# Binder notes: an antibody Fv against a UPF0033 domain-containing protein

The target is a UPF0033 domain-containing protein from Chloroflexota; the sequence shown may be one domain of it. The binder is an antibody Fv, a heavy variable domain (H:) paired with a light one (L:). Nothing here was measured at the bench: the structures and the effects on binding are all computer predictions.

Binder residues always carry H: or L:, and residues without a prefix belong to the target. Numbering runs sequentially along each chain, not by an antibody scheme.

Target sequence: MDRRQSDRTYQLIGCPDFLSHRKGIPMALKQLDVRGEICPYPMMKTVQALKKLSPADQGLEVITDHAPALETIPTQAARLGYQATIEETGSPEWRITLTRS

Starting design: VH: QVQLQQSGPGLVKPSQTLSLTCGISGDSIGATGIFWNWLRQSPSRGLEWLGRTYYGSRWINDYAVSMKSRITINPDTSRNQFSLQLNSVTPEDTAVYYCARVALRNSGGRVARSVVWGRGTLVTVSS VL: QSVLTQPPSASGTPGQRVTISCSGSSSSLDFSIVNWYQQVPGKPPKLLIYYDSNRASGVSDRFSGSKSGTSASLAISGLQSEDEADYYCEASDPGGEVWVFGGGTKLTVL

Predicted complex (target, then binder):
């Protein structure tokens, strides 16, 4: 019994559309694009956006091309009860996902 | 493992230019999320940050406000090193000068900060 | 230029807990990250605490950091003789300096 399905399973796992069909769970990550902004504005705008989230919002996705924001945004977000994950999406571009801890 | 090797003269006359170099082994100067810093330390002024260079879509320099008129930091990608030039020095510029690498890493979904320091170079500004 | 104020010295005996303070203006601390460094004589500084309260890799859990309002604090529990060193707080200055250091605290272990 040969399971070459791991290549196809890998392709299905790597394809976000089958994970996105979880209907009934709202995708309540607000988005904030601060590309082109420099210190202190990426961090300031992020803090302001986090404070405006409703309780139904799961968090915030921040898009930045400003490398220093990788230090300042997660730290300030943690003070507001948000944990951060960072994904490099270009050179230089990052997506910082902030979710309630 | 990343190491920083500092070089440059230890004695500089007033009004001249202080020039130091920091060589990098175990990393590329052009790596994203990495910041290449110069600092100094003296008994009278303590620890002072002077400036940094880093690569985004281009080379970016940030300099301490007090130093902007006299400082230049240059990356050299072909030699994998970066330099400090401080113009018009006075005896108040006498200090131990450090280069430092600040790295930001995604570790378990969180950003971790690490800092690697050069050994330091004492530069004396004296007639 | 912003100033971070530390006591110039601190002391304790082995096994005790020592706290080192760092204070600045409220506008400076609203937008800054506080880091802590240990410097043993004759060596470069070493990062202990980053982003207010996170221990750097390889740093003992006897070291902890916190920040509240315009003040930050480094605590050292279970004091040991090798903790005798200079300790510096460091933060960003919203006016343009990326690293602003306190004046340092010389810790003596009695």
């Amino acid at each position: 019994m040969d399971r070459r399905q791991s290549d196809r399973t890998y392709q299905l796992i790597g394809c976000p559309d089958f994970l996105s069909h979880r209907k009934g769970i709202p995708m309540a990550l607000k988005q904030l694009d601060v590309r082109g902004e420099i210190c202190p504005y990426p961090m300031m705008k992020t803090v302001q956006a986090l404070k405006k989230l409703s309780p139904a919002d799961q968090g915030l996705e921040v898009i930045t091309d400003h490398a220093p924001a990788l230090e300042t945004i997660p730290t300030q977000a943690a003070r507001l009860g948000y944990q951060a994950t960072i994904e490099e999406t270009g050179s230089p571009e990052w997506r910082i996902t902030l979710t309630r801890s | 493992q990343v190491q920083l090797q500092q070089s440059g003269p230890g004695l500089v006359k007033p009004s001249q230019t202080l020039s130091l170099t920091c060589g990098i082994s175990g990393d590329s100067i052009g790596a994203t999320g990495i910041f290449w810093n110069w600092l100094r330390q003296s008994p009278s002024r303590g620890l002072e940050w002077l400036g940094r260079t880093y690569y985004g879509s281009r080379w970016i320099n940030d300099y301490a406000v007090s130093m902007k008129s006299r400082i230049t930091i240059n990356p050299d990608t072909s030699r994998n090193q970066f330099s400090l030039q401080l113009n018009s020095v006075t005896p108040e510029d006498t200090a131990v000068y450090y280069c430092a690498r600040v790295a930001l890493r995604n570790s378990g979904g969180r950003v971790a900060r690490s800092v690697v320091w050069g050994r330091g170079t004492l530069v004396t500004v004296s007639s | 230029q912003s100033v971070l104020t530390q006591p110039p010295s601190a002391s304790g005996t082995p096994g005790q807990r020592v706290t080192i303070s760092c204070s600045g203006s409220s506008s400076s601390l609203d937008f800054s990250i506080v880091n802590w460094y240990q410097q043993v004589p004759g060596k470069p500084p070493k990062l202990l605490i980053y982003y207010d309260s996170n221990r750097a890799s390889g740093v003992s859990d006897r070291f902890s950091g916190s920040k509240s309002g315009t003040s930050a604090s480094l605590a050292i529990s279970g004091l040991q003789s090798e903790d005798e060193a200079d300790y510096y707080c460091e933060a960003s200055d919203p006016g343009g300096e990326v690293w602003v250091f306190g004046g340092g605290t010389k810790l003596t272990v009695l």

## The starting design and how it sits

The modelled site combines helix residues, strand residues and nearby loops. It offers nonpolar surface (Ala67, Pro68, Leu70, Ile86) alongside charged Glu71, Arg79 and Glu88.

The heavy chain covers much of the nonpolar part. In CDR-H1, H:Phe35 packs against Ala67 and Pro68, and H:Thr32 hydrogen-bonds to Glu88. In CDR-H2, H:Tyr54 lies on Pro68 and H:Ser57 on Pro92. In CDR-H3, H:Leu104 rests on Leu70 and Glu71, H:Val111 contacts Ile86, the side chain of H:Asn106 bonds to the backbone of Ile86, and H:Arg113 forms a salt bridge with Glu71.

The light chain works around Glu71 and Arg79. L:Ile33 packs on Glu71, Thr72 and Thr75, L:Tyr51 packs on Glu71, and L:Asp52 pairs with Arg79. The backbone of L:Ser32 also bonds to Arg79, while L:Lys67 places a like charge nearby.

This design is the first reference. Each round edits the current reference, which changes only when a variant scores above it.

## Round 1: H:Y54I, H:S57Y and L:I33H

Two edits fall in CDR-H2, where H:Tyr54 packs on Pro68 and H:Ser57 on Pro92. The third is in CDR-L1, where L:Ile33 covers Glu71, Thr72 and Thr75. The variant scores below the reference, which stays. The model finds no dependable placement, so there are no new contacts to read. Polar histidine may suit L:Ile33's packing role less well, but the round cannot separate the three edits.

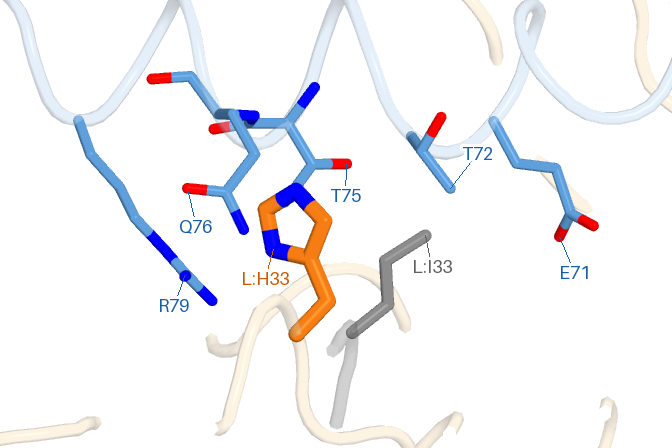
Close-up of L:I33H laid onto the earlier design's pose, with the old side chain gray, the new one orange and target residues Glu71, Thr72, Thr75, Gln76 and Arg79 blue. Here and below, any dashes link polar atoms that lie close in one sampled model; the description keeps to bonds found in a majority of the models.

## Round 2: H:T32S

H:Thr32, in CDR-H1, hydrogen-bonds to Glu88. Serine keeps the hydroxyl and drops a methyl group. The score is essentially level with the reference, which is retained. H:Ser32 still bonds to Glu88 and also packs on Trp94. The shared hydroxyl probably explains why so little changes.

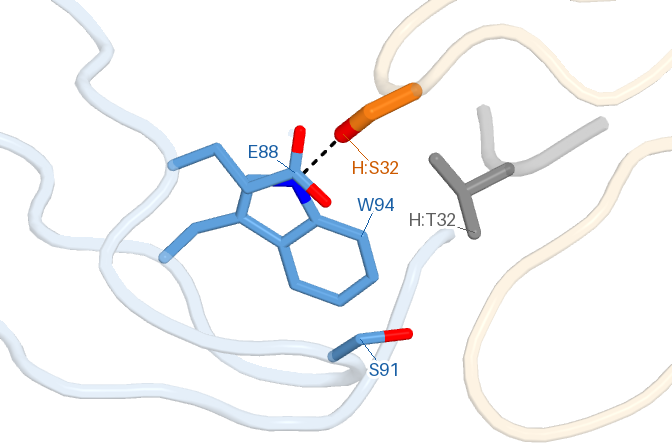
Close-up of H:T32S with target residues Glu88, Ser91 and Trp94.

## Round 3: H:F35D, H:V111I and L:L29N

H:Phe35 packs on Ala67 and Pro68 from CDR-H1, and H:Val111 packs on Ile86 from CDR-H3. L:Leu29, in CDR-L1, only grazes Arg79. The modelled interface deteriorates badly and the reference holds. No reliable pose emerges for the variant. A charged aspartate is a poor chemical match for the nonpolar surface under H:Phe35, which may contribute, though the edits are not tested apart.

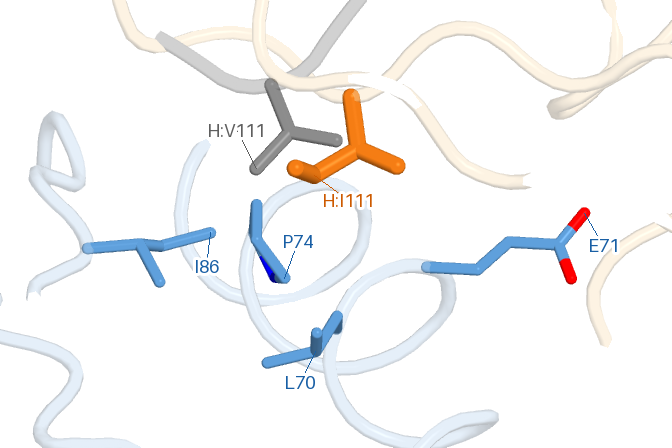
Close-up of H:V111I with target residues Leu70, Glu71, Pro74 and Ile86.

## Round 4: H:T32S, H:L104F and H:N106D

H:T32S returns, now with two CDR-H3 edits. H:Leu104 packs on Leu70 and Glu71, and the side chain of H:Asn106 bonds to the backbone of Ile86. By the score, the variant is neither superior nor inferior in any clear way, so the reference is unchanged. H:Ser32 keeps its bond to Glu88, H:Phe104 packs on Glu71 alone, H:Asp106 packs on Thr85 instead of bonding to Ile86, and H:Val111 gains Pro74. The new packing may offset the lost contacts, but the combined result cannot show each edit's share.

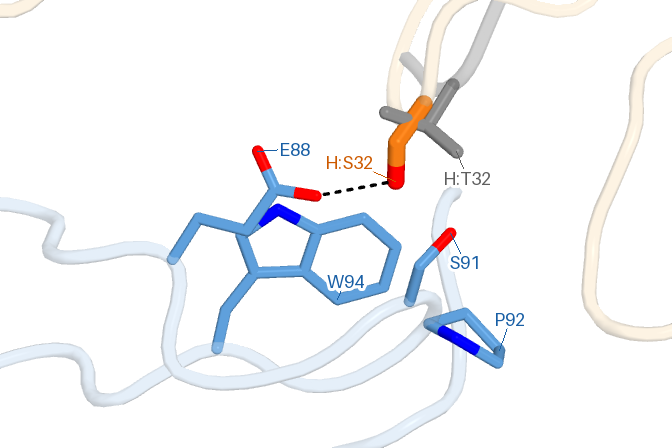
Close-up of H:T32S with target residues Glu88, Ser91, Pro92 and Trp94.

## Round 5: H:Y54K, L:L29D and L:Y51N

H:Tyr54 packs on Pro68 from CDR-H2. L:Leu29 lies at the margin near Arg79, and L:Tyr51 in CDR-L2 packs on Glu71. The prediction is a large loss, and the reference carries on. The variant has no trustworthy pose. Two of the edits remove aromatic rings that make contacts, a plausible cost, but the effects of the three edits remain entangled.

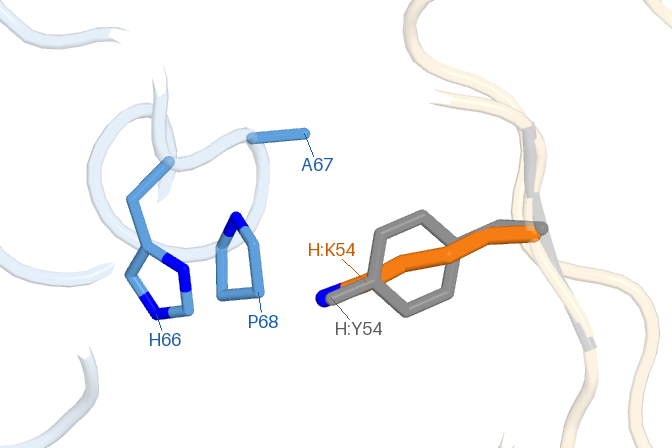
Close-up of H:Y54K laid onto the earlier design's pose, with target residues His66, Ala67 and Pro68.

## Round 6: H:R52N

H:Arg52 sits in CDR-H2 and makes only marginal contact with Pro68. Asparagine is shorter and uncharged. This single edit is far inferior by the score, so H:Arg52 stays in the reference. The new pose is too uncertain to interpret. Such slight contact does not explain so large a drop; the arginine may matter more within the binder than against the target.

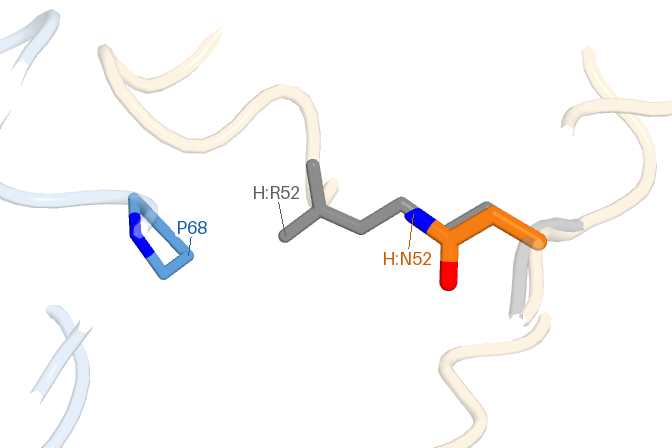
Close-up of H:R52N laid onto the earlier design's pose, with target residue Pro68.

## Round 7: L:Y51I

L:Tyr51, in CDR-L2, packs on Glu71. Isoleucine is nonpolar but has no ring or hydroxyl. The predicted effect is close to nil, and the reference remains as it was. L:Ile51 only skims Glu71. Elsewhere, H:Thr32 exchanges its bond to Glu88 for one to Ser91 and packs on Pro92, while H:Asn106 packs on Ile86. H:Ser57 loses Pro92 and H:Val111 loses Ile86. These gains and losses may roughly cancel.

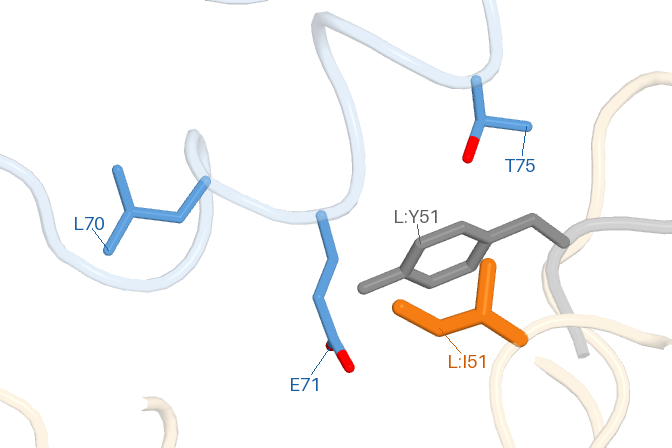
Close-up of L:Y51I with target residues Leu70, Glu71 and Thr75.

## Round 8: H:G56P

H:Gly56 is a CDR-H2 residue that just reaches Pro92. Proline replaces the most flexible residue with the most restricted. The variant scores far below the reference, which keeps its glycine. No clear placement is predicted. The likeliest reason is that proline limits the shapes this loop can take.

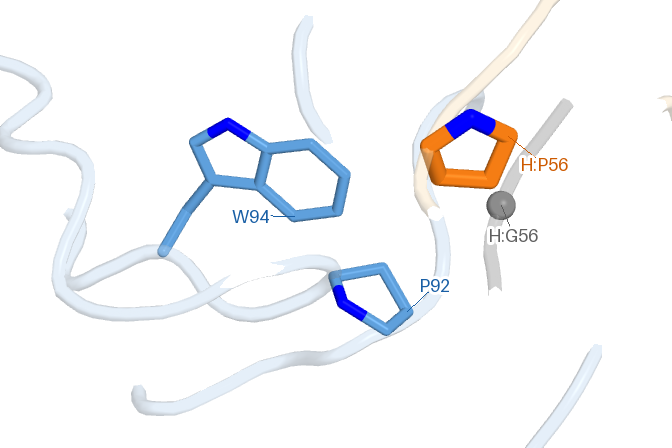
Close-up of H:G56P with target residues Pro92 and Trp94.

## Round 9: H:G109V, L:S32Y and L:Y51K

H:Gly109, in CDR-H3, lies lightly against Ala84 and Thr85. L:Ser32 in CDR-L1 bonds to Arg79 through its backbone, and L:Tyr51 packs on Glu71. Together the edits bring a predicted loss, and the reference is kept. The pose is unresolved. Two of the new side chains are much larger than the old ones and may crowd the interface, but no single edit can be blamed.

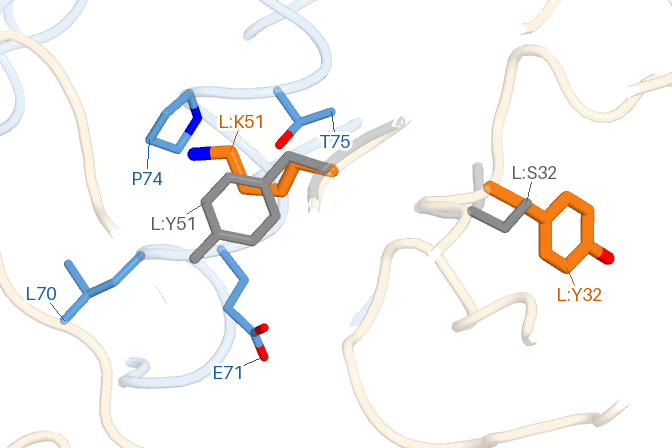
Close-up of L:Y51K and L:S32Y laid onto the earlier design's pose, with target residues Leu70, Glu71, Pro74 and Thr75.

## Round 10: H:F35M

H:Phe35 packs on Ala67 and Pro68 from CDR-H1. Methionine is also nonpolar, but has a flexible chain in place of the ring. The modelled interface improves greatly, and the H:Met35 design becomes the new reference. H:Met35 packs on Pro68. H:Thr32 gives up its bond to Glu88 and packs on Pro92 and Trp94; H:Tyr54 gains His66, and H:Ser57 loses Pro92. Methionine's flexibility may ease the fit, though the contacts alone do not account for the size of the gain.

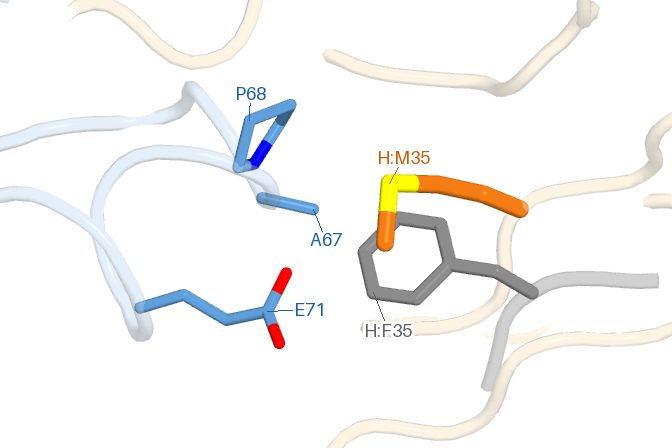
Close-up of H:F35M with target residues Ala67, Pro68 and Glu71.

## Round 11: L:G95D

L:Gly95, in CDR-L3, lies lightly against Cys39, Pro40, Met43 and Thr72. Aspartate adds a charged side chain. The variant is far inferior by the score, so the H:Met35 design stays the reference. L:Asp95 holds no lasting contact with the target. H:Thr32 gains Ser91 but loses Trp94, H:Arg52 packs on Pro68, and L:Pro94 loses Gln76. A charge beside mostly uncharged residues is a likely handicap.

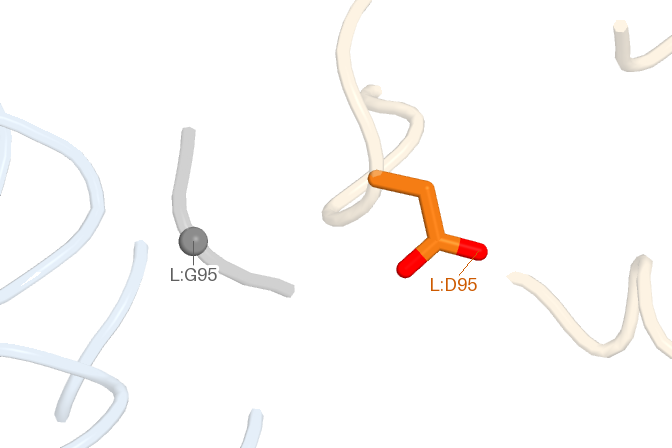
Close-up of L:G95D, with the old binder laid onto the new pose and no target residue close enough to be drawn.

## Round 12: H:T32V, H:G33F and L:W99F

In the reference, H:Thr32 bonds to Ser91 and packs on Pro92 and Trp94. Its CDR-H1 neighbor H:Gly33 grazes Ala67 and Trp94, and L:Trp99 in CDR-L3 has no steady target contact. The combination is superior by the score, and all three edits enter the reference. H:Val32 packs on Ser91, Pro92 and Trp94, H:Phe33 still only grazes its two neighbors, and L:Phe99 stays clear of the target. Nonpolar valine plausibly suits the packing around Trp94, but the gain belongs to the set.

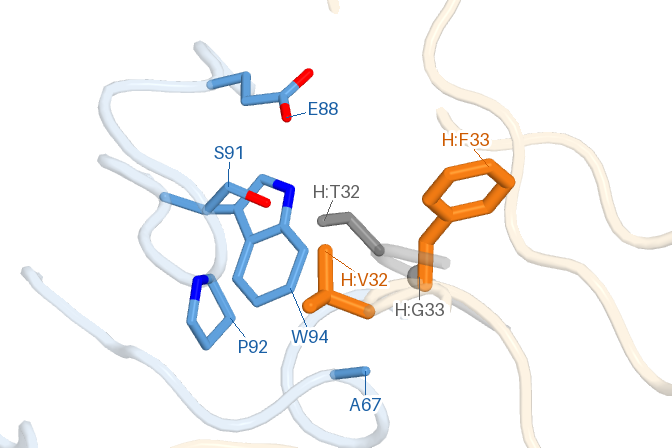
Close-up of H:T32V and H:G33F with target residues Ala67, Glu88, Ser91, Pro92 and Trp94.

## Round 13: H:F33G

This edit restores glycine at H:Phe33, which has only light contact with Ala67 and Trp94. The score hardly moves, and the reference keeps H:Phe33. H:Gly33 grazes the same two residues. With so little contact in either form, the ring probably contributes little in this setting.

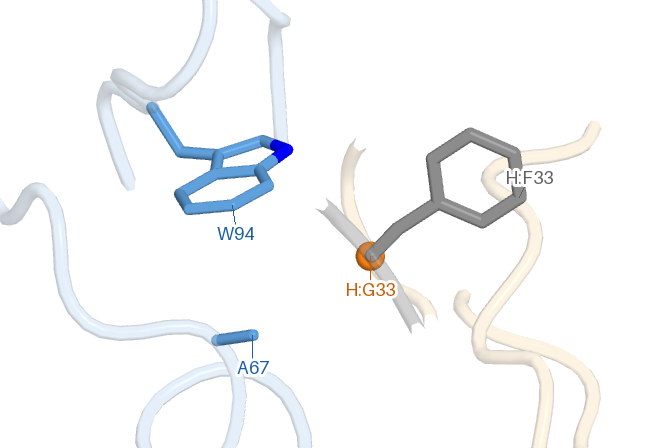
Close-up of H:F33G with target residues Ala67 and Trp94.

## Round 14: L:G95F

L:Gly95 again starts with marginal contacts to Cys39, Pro40, Met43 and Thr72. This time the new side chain is large and aromatic. The result is a predicted loss, and glycine stays in the reference. L:Phe95 does pack on Met43 and Met44, and H:Phe33 gains Glu88 and Trp94, but L:Glu97 loses Pro40. The added bulk may disturb the loop by more than the new packing repays.

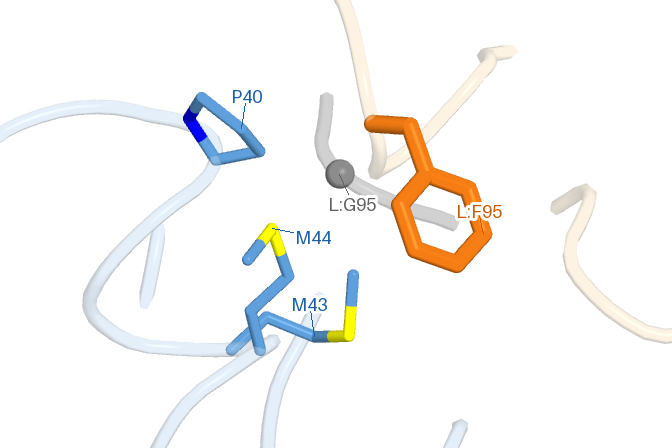
Close-up of L:G95F with target residues Pro40, Met43 and Met44.

## Round 15: L:Y51R

In this reference, L:Tyr51 both hydrogen-bonds to Glu71 and packs on it. Arginine brings a positive charge. The two designs come out about even, so tyrosine remains. L:Arg51 packs on Glu71 and forms a salt bridge with it. H:Arg113 also packs on Glu71, L:Ile33 packs on Thr72, and L:Pro94 loses Gln76. The opposite charges probably make up for the lost tyrosine contacts.

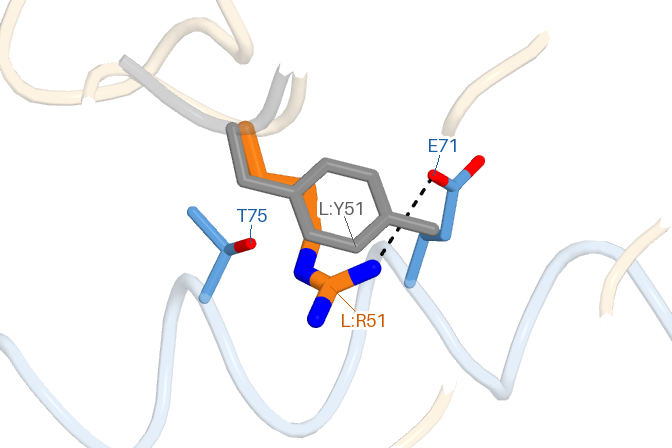
Close-up of L:Y51R with target residues Glu71 and Thr75.

## Round 16: H:R52I, H:L104I and L:F31L

H:Arg52 packs on Pro68 from CDR-H2, and H:Leu104 on Leu70 and Glu71 from CDR-H3. L:Phe31, in CDR-L1, packs on Arg79 and bonds to Gln76 through its backbone. The variant scores far below the reference, which is left alone. Its placement is not credible enough to read contacts from. Losing arginine's charge and length is a plausible factor, since H:R52N also fails, but the other two edits may contribute.

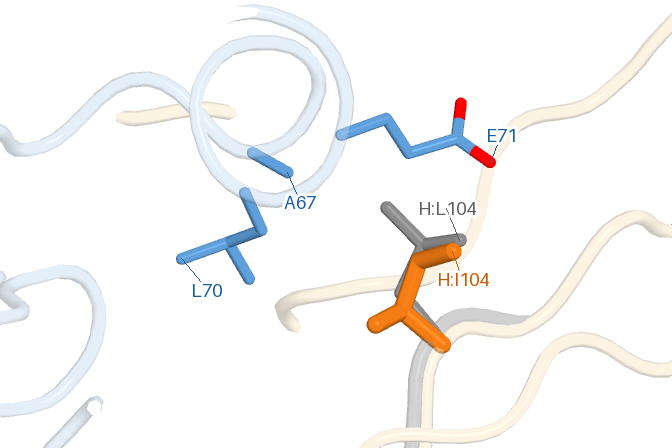
Close-up of H:L104I laid onto the earlier design's pose, with target residues Ala67, Leu70 and Glu71.

## Round 17: H:M35F

H:Met35 packs on Pro68. The edit puts phenylalanine back, now beside H:Val32 and H:Phe33. The modelled interface improves, and this variant becomes the reference. The pose shifts: H:Phe35 packs on Ala67, H:Val32 gains Glu88 but loses Pro92, and H:Phe33 reaches Leu70 and Ile86. H:Tyr54 loses His66 and Pro68. The aromatic ring may fit better in these changed surroundings.

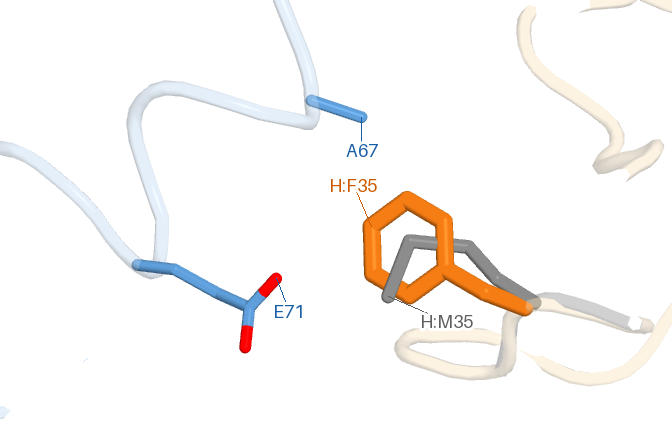
Close-up of H:M35F, with the old binder laid onto the new pose and target residues Ala67 and Glu71.

## The final design

The last reference is the best design overall, and is predicted to be far superior to the start. It differs from it at three positions: H:Val32, H:Phe33 and L:Phe99. H:Phe35 is back to its original identity.

Final design: VH: QVQLQQSGPGLVKPSQTLSLTCGISGDSIGAVFIFWNWLRQSPSRGLEWLGRTYYGSRWINDYAVSMKSRITINPDTSRNQFSLQLNSVTPEDTAVYYCARVALRNSGGRVARSVVWGRGTLVTVSS VL: QSVLTQPPSASGTPGQRVTISCSGSSSSLDFSIVNWYQQVPGKPPKLLIYYDSNRASGVSDRFSGSKSGTSASLAISGLQSEDEADYYCEASDPGGEVFVFGGGTKLTVL

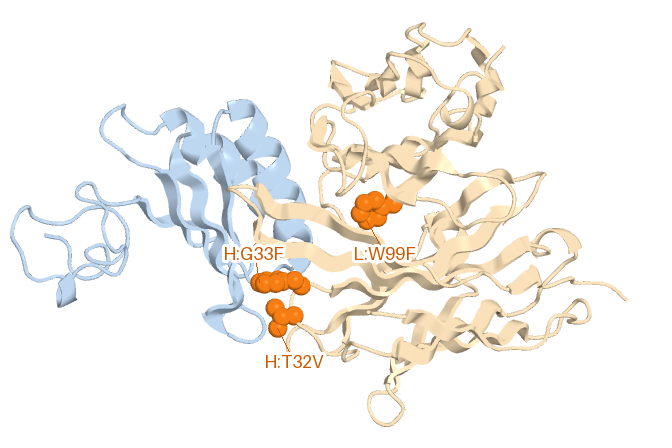
The whole final complex, with the target pale blue, the binder pale orange and the side chains that differ from the start shown as orange spheres.

## What this target wants from a binder

The predictions favor a nonpolar CDR-H1 against Ala67, Leu70, Ile86 and Trp94. Position H:35 wants phenylalanine or methionine, and the better choice depends on its neighbors: methionine wins in the original setting, phenylalanine after the round 12 edits. Aspartate there appears only in a failed combination. H:Val32 and H:Phe33 arrive together with L:Phe99, so their separate value is uncertain. H:Phe33 matches glycine when tested alone beside H:Met35, but makes broader contacts in the final pose.

In CDR-H2, keep H:Arg52 and H:Gly56; H:R52N and H:G56P each cause a large predicted loss alone. H:Tyr54 packs on Ala67 in the final model, and H:Ser57 contacts Ser91 and Pro92. Their replacements fail only in groups, so the case for keeping them is weaker.

In CDR-H3, H:Leu104 and H:Val111 supply nonpolar packing, while the side chain of H:Asn106 bonds to the backbone of Ile86. Phenylalanine at H:104 and aspartate at H:106 are tolerated together.

Charge should be matched. H:Arg113 pairs with Glu71, and L:Asp30 pairs with Arg79 in the final model; neither is tested by an edit. Extra positive charge near Arg79 is best avoided on general grounds. L:51 is forgiving: tyrosine, isoleucine and arginine score alike, while asparagine and lysine appear only in failed groups.

Finally, L:Ile33 offers nonpolar packing on Glu71, Thr72 and Thr75, and L:95 should stay glycine, since both aspartate and phenylalanine score lower there. The broad pattern is nonpolar side chains over the nonpolar patch, opposite charges at Glu71 and Arg79, and no added bulk or stiffness at L:Gly95 and H:Gly56.